# Mutations at the interface of a minibinder and a cytochrome c domain

The binder covered a largely nonpolar, mostly helical surface of a cytochrome c domain-containing protein from Pseudomonadota, along with neighbouring loops and strands bearing basic side chains. All structures and outcomes described here were predicted by computation, and none was measured.

Target sequence: MTSNISKVGRVACAAVGAALWLSLPALAQDDALLTDARKVAGAVPPKLLDMLNAQIAQGGPASAVAVCNEKAPQMAKSASEQTGWAIRRVSLRNRNPKAVPDAWELAALKDFDQRTAAGEKPATLEKFGVVDTANGGKEYRYMKALPTQQVCLACHGAADAIAPEIAGRIHTLYPADKATGYSVGDIRGAITIRKAL

Starting binder, 81 residues in four helices and their loops: SNEISREAFADFGRRMIDGLIAEGGDKEEYDAIYDKGMDAYDEVRAEGLSSDQAMLAFMIMVAVNAKNNEQLVYFLFFPDD

Each step was compared with the parent, the best design up to that point, and its mutations were carried forward only if it ranked higher. Residues belong to the binder unless identified as the target's.

## 1. F12I

F12I ranked about the same as the parent. In helix 1, Phe12 had rested against target Ala154, Cys155 and Ile166. Isoleucine met target Ala163 and Ile166, suggesting that an aromatic ring was dispensable here.

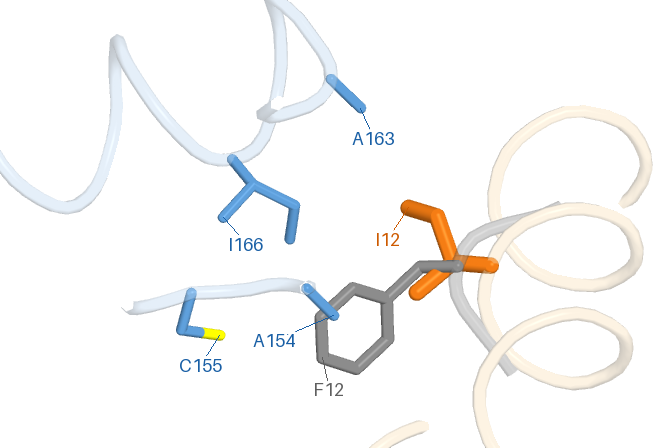
F12I is shown with the old side chain in gray, the new one in orange, and target Ala154, Cys155, Ala163 and Ile166 in blue. The close-ups each come from a single predicted structure, whose polar contacts are dashed; some don't hold up in repeat predictions, and the text doesn't count them.

## 2. A40Y and D80N

Together, A40Y and D80N ranked lower. In helix 2, Tyr40 kept alanine's contact with target Pro61 and reached target Ile56, while loop position 80 remained peripheral. Elsewhere, Phe77 lost target Cys68. The bulky tyrosine may have disturbed the fit, but neither mutation was tested alone.

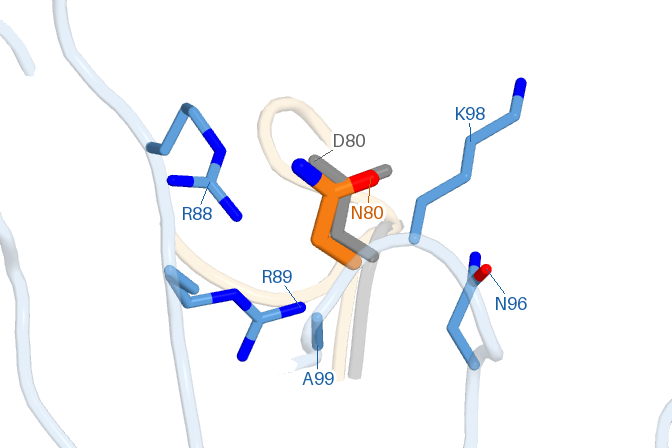
D80N is shown near target Arg89, Asn96, Lys98 and Ala99.

## 3. V64L

V64L lowered the ranking. Val64, in helix 3, had nestled against target Leu52, Asn53 and Ile56. Leucine exchanged target Ile56 for Leu49, and Val73 and Phe77 also lost contacts, so the longer side chain probably unsettled nearby packing.

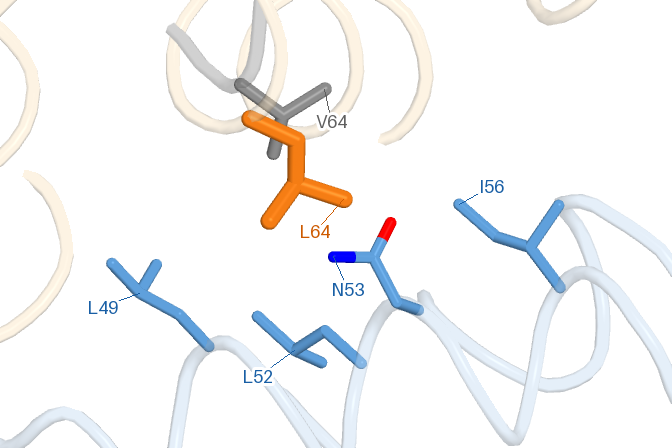
V64L is shown with target Leu49, Leu52, Asn53 and Ile56.

## 4. R15M and Q53T

R15M with Q53T left the ranking essentially unchanged. In helix 1, the hydrogen bond from Arg15 to the backbone of target Ala161 gave way to nonpolar contact with target Leu153 and Ala154, possibly an even trade. In helix 3, Thr53 touched target Val65 as glutamine had.

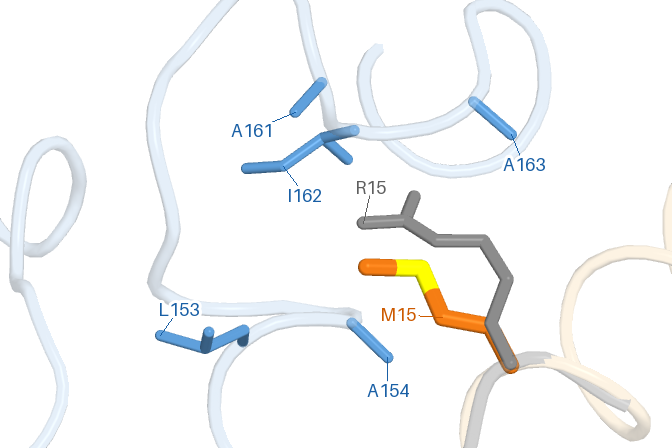
R15M is shown beside target Leu153, Ala154 and Ala161.

## 5. E3N and F78Y

The design with E3N and F78Y ranked roughly level with the parent. Loop position 3 only grazed target Glu165 in either form. In helix 4, Phe78 had contacted target Val44, Ala76, Ile87 and Arg89, of which tyrosine kept only Ile87. The contacts did not explain why this loss was tolerated.

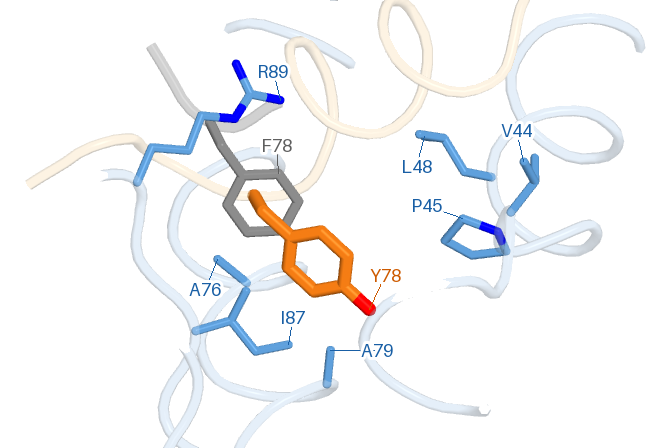
F78Y is shown among target Val44, Ala76, Ile87 and Arg89.

## 6. V73E

V73E ranked lower. Val73, in helix 4, had covered target Pro45, Leu48 and Leu49, whereas glutamate merely brushed target Val44. The binder shifted, and Phe78 lost its backbone hydrogen bond to target Arg89. The likely cause was the cost of burying a charge against a nonpolar patch.

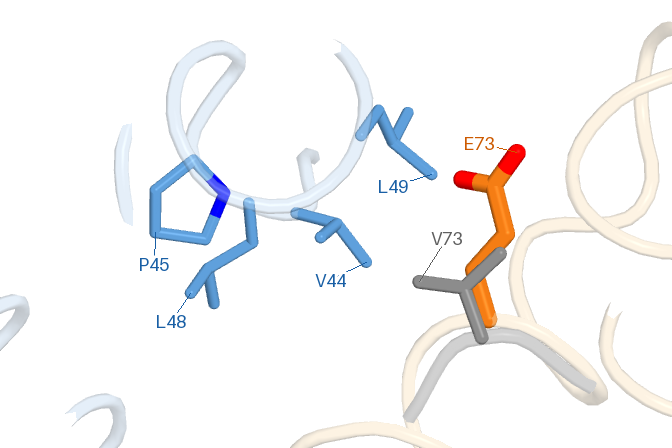
V73E is shown with target Val44, Pro45, Leu48 and Leu49.

## 7. L56K

L56K made no clear difference to the ranking. In helix 3, lysine preserved leucine's contacts with target Val65 and Cys68 and added a hydrogen bond to target Asn69. Losses elsewhere, including the salt bridge from Glu70 to target Lys144, may have offset that gain.

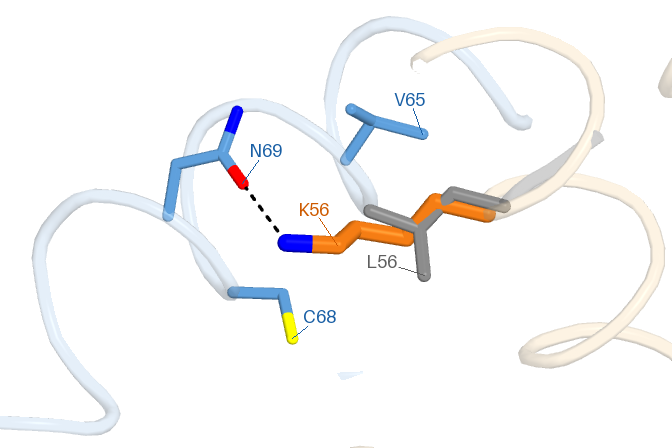
L56K is shown beside target Val65, Cys68 and Asn69.

## 8. L20F and E43K

With L20F and E43K, the ranking held about steady. In helix 1, Phe20 lay against target Val151 as leucine had, so the ring found no new partner. In helix 2, Lys43 gave up glutamate's contact with target Pro61, which therefore appeared nonessential.

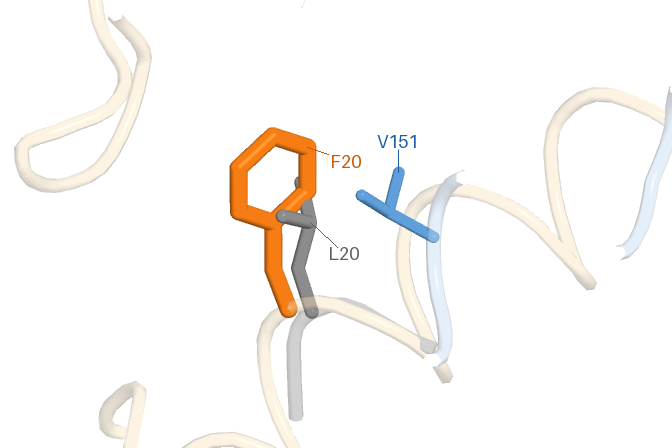
L20F is shown next to target Val151.

## 9. G19A and V64A

G19A combined with V64A ranked lower. Ala19, in helix 1, made fuller contact with target Gln150 and Val151 than glycine had, but Ala64 lost valine's close fit against target Leu52, Asn53 and Ile56. Underfilling that site was a plausible cause, although the mutations were not separated.

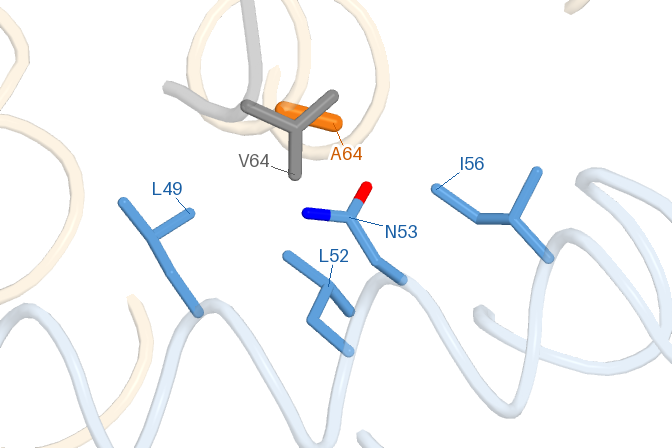
V64A is shown with target Leu49, Leu52, Asn53 and Ile56.

## 10. L56D and V73Y

L56D and V73Y together ranked on a par with the parent. Asp56 retained target Val65 but lost target Cys68. Tyr73 left target Leu48 and Leu49 and lay against target Val44 and Pro45. Unlike glutamate, its ring presumably still offered that patch a nonpolar face.

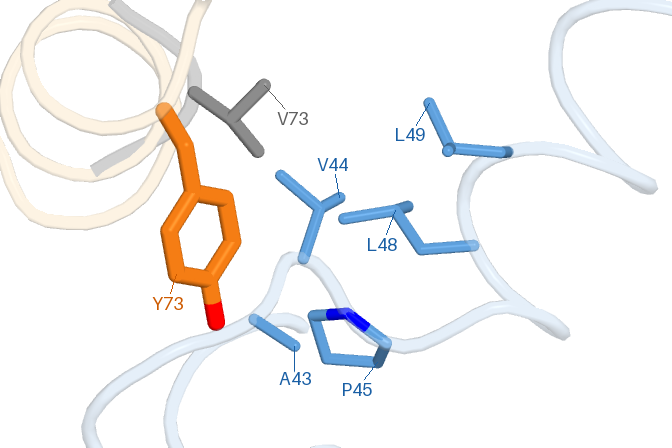
V73Y is shown near target Val44, Pro45, Leu48 and Leu49.

## 11. F12M and F75E

F12M with F75E ranked higher, and this design became the parent. Met12 kept phenylalanine's contacts with target Ala154, Cys155 and Ile166. In helix 4, Phe75 had scarcely reached target Arg89, whereas Glu75 formed salt bridges with target Arg89 and Arg188 and a hydrogen bond to target His156. Charge pairing was a plausible source of the gain, though this step did not isolate it.

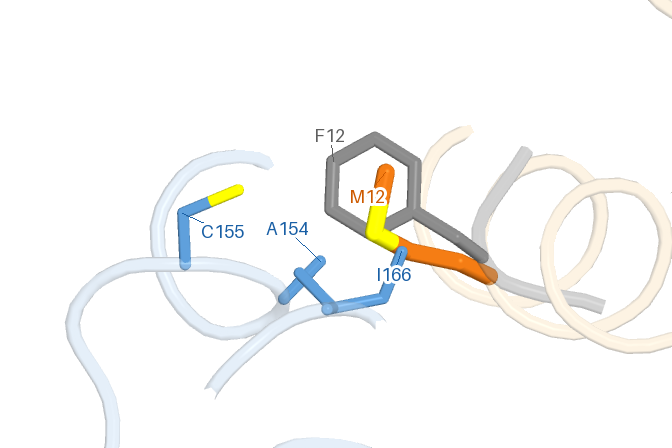
F12M is shown with target Ala154, Cys155 and Ile166.

## 12. A40I

A40I ranked lower than the new parent. Isoleucine touched target Pro61 as alanine had, but binder Val44 lost that proline, and Met12 lost target Ala154 and Cys155. As with tyrosine earlier, extra bulk here may have altered how the binder sat.

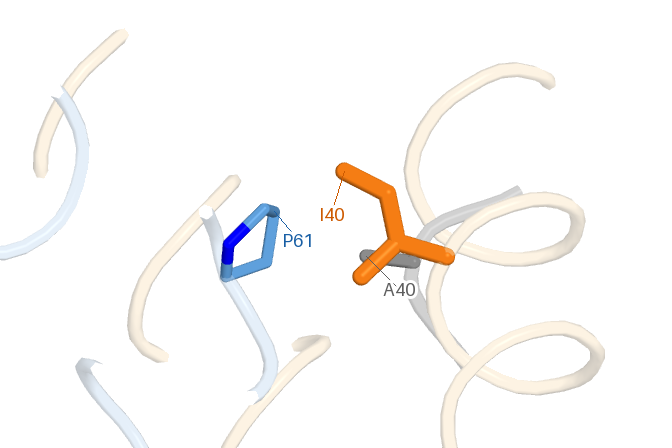
A40I is shown beside target Pro61.

## 13. M12V

After M12V, the ranking was about the same. Valine kept target Ile166 and released target Ala154 and Cys155. This tolerance echoed step 1 and suggested that the gain in step 11 had owed more to Glu75 than to Met12.

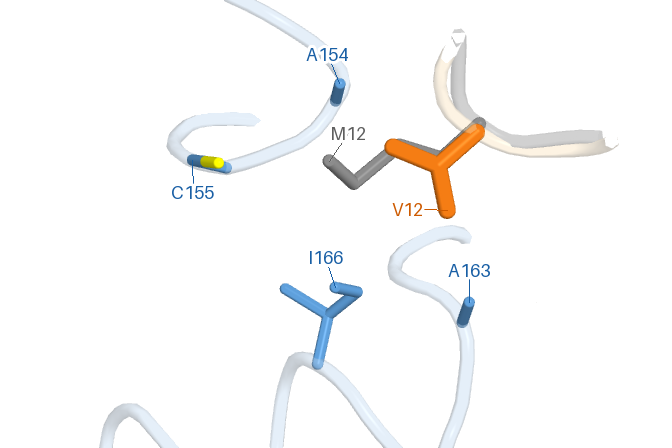
M12V is shown with target Ala154, Cys155, Ala163 and Ile166.

## 14. P79T

P79T ranked higher and was carried forward. In the loop after helix 4, proline had skimmed target Asn96 and Tyr174, and threonine only skimmed target Cys68 and Tyr174. However, Tyr74, Leu76 and Phe77 gained contacts with target Val44, Cys68 and Ala76, respectively, although Tyr74 and Glu75 lost hydrogen bonds. Removing proline's backbone constraint may have let the helix settle more closely.

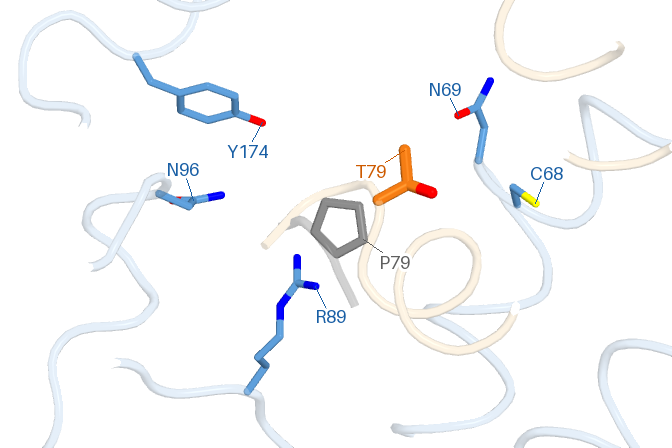
P79T is shown near target Cys68, Asn96 and Tyr174.

## 15. V64I

The V64I design ranked lower. Isoleucine retained target Leu52 and Asn53 but lost target Ile56, and Phe77 lost target Ala72. Leucine, alanine and isoleucine had all failed to maintain close contact with target Ile56, suggesting a site sized for valine.

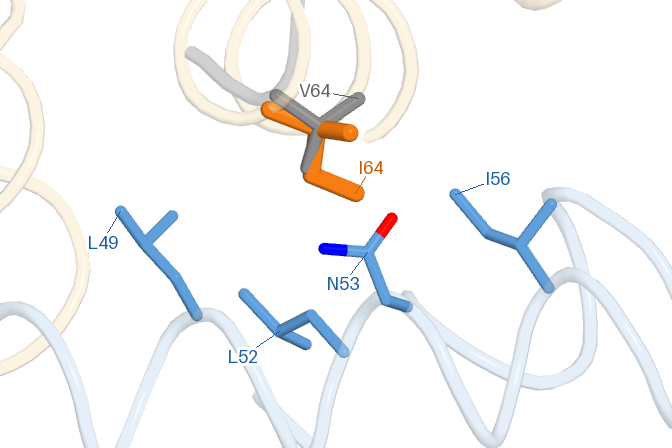
V64I is shown with target Leu49, Leu52, Asn53 and Ile56.

## 16. Y74F

Y74F ranked far lower. In helix 4, Tyr74 had spanned target Val44, Pro45, Leu146 and Ile191. Phenylalanine lost target Leu146 and Ile191, and Leu56, Leu76 and Phe77 also lost contacts. The hydroxyl may have helped position the ring. Tyr74 had hydrogen-bonded to the backbone of target Ala41 in the starting design, but that bond was not evident in the parent, so the contacts only partly explained the size of the drop.

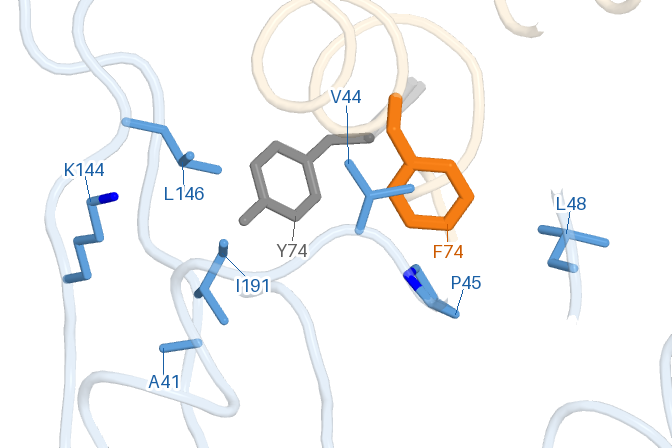
Y74F is shown among target Ala41, Val44, Pro45, Leu146 and Ile191.

## The final design and what the target favors

The best design came from step 14 and carried F12M, F75E and P79T. It ranked far higher than the starting binder, and its interface was predicted with confidence.

Final sequence: SNEISREAFADMGRRMIDGLIAEGGDKEEYDAIYDKGMDAYDEVRAEGLSSDQAMLAFMIMVAVNAKNNEQLVYELFFTDD

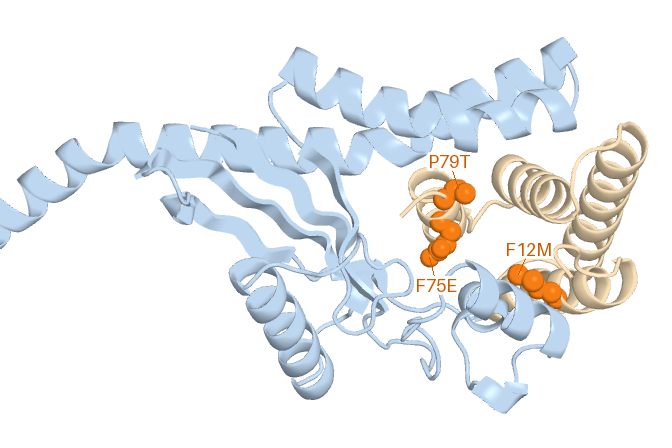
The final complex is shown with the target in pale blue, the binder in pale orange, and the side chains changed by F12M, F75E and P79T as orange spheres.

The predictions favored a largely nonpolar interface built on helices 3 and 4. Tyrosine was preferred at position 74, valine at 64, and a side chain with a nonpolar face at 73. Ile60 and Phe77 also sat in this core but were never mutated. The best design paired an acidic residue at 75 with target Arg89 and Arg188, had threonine rather than proline at 79, and kept the small alanine at 40 beside target Pro61. Positions 12 and 56 were more permissive, accepting varied nonpolar side chains and even charged ones, respectively.

The predictions argued against added bulk at 40, a larger or probably a smaller residue at 64, a negative charge at 73 and, above all, removal of the Tyr74 hydroxyl.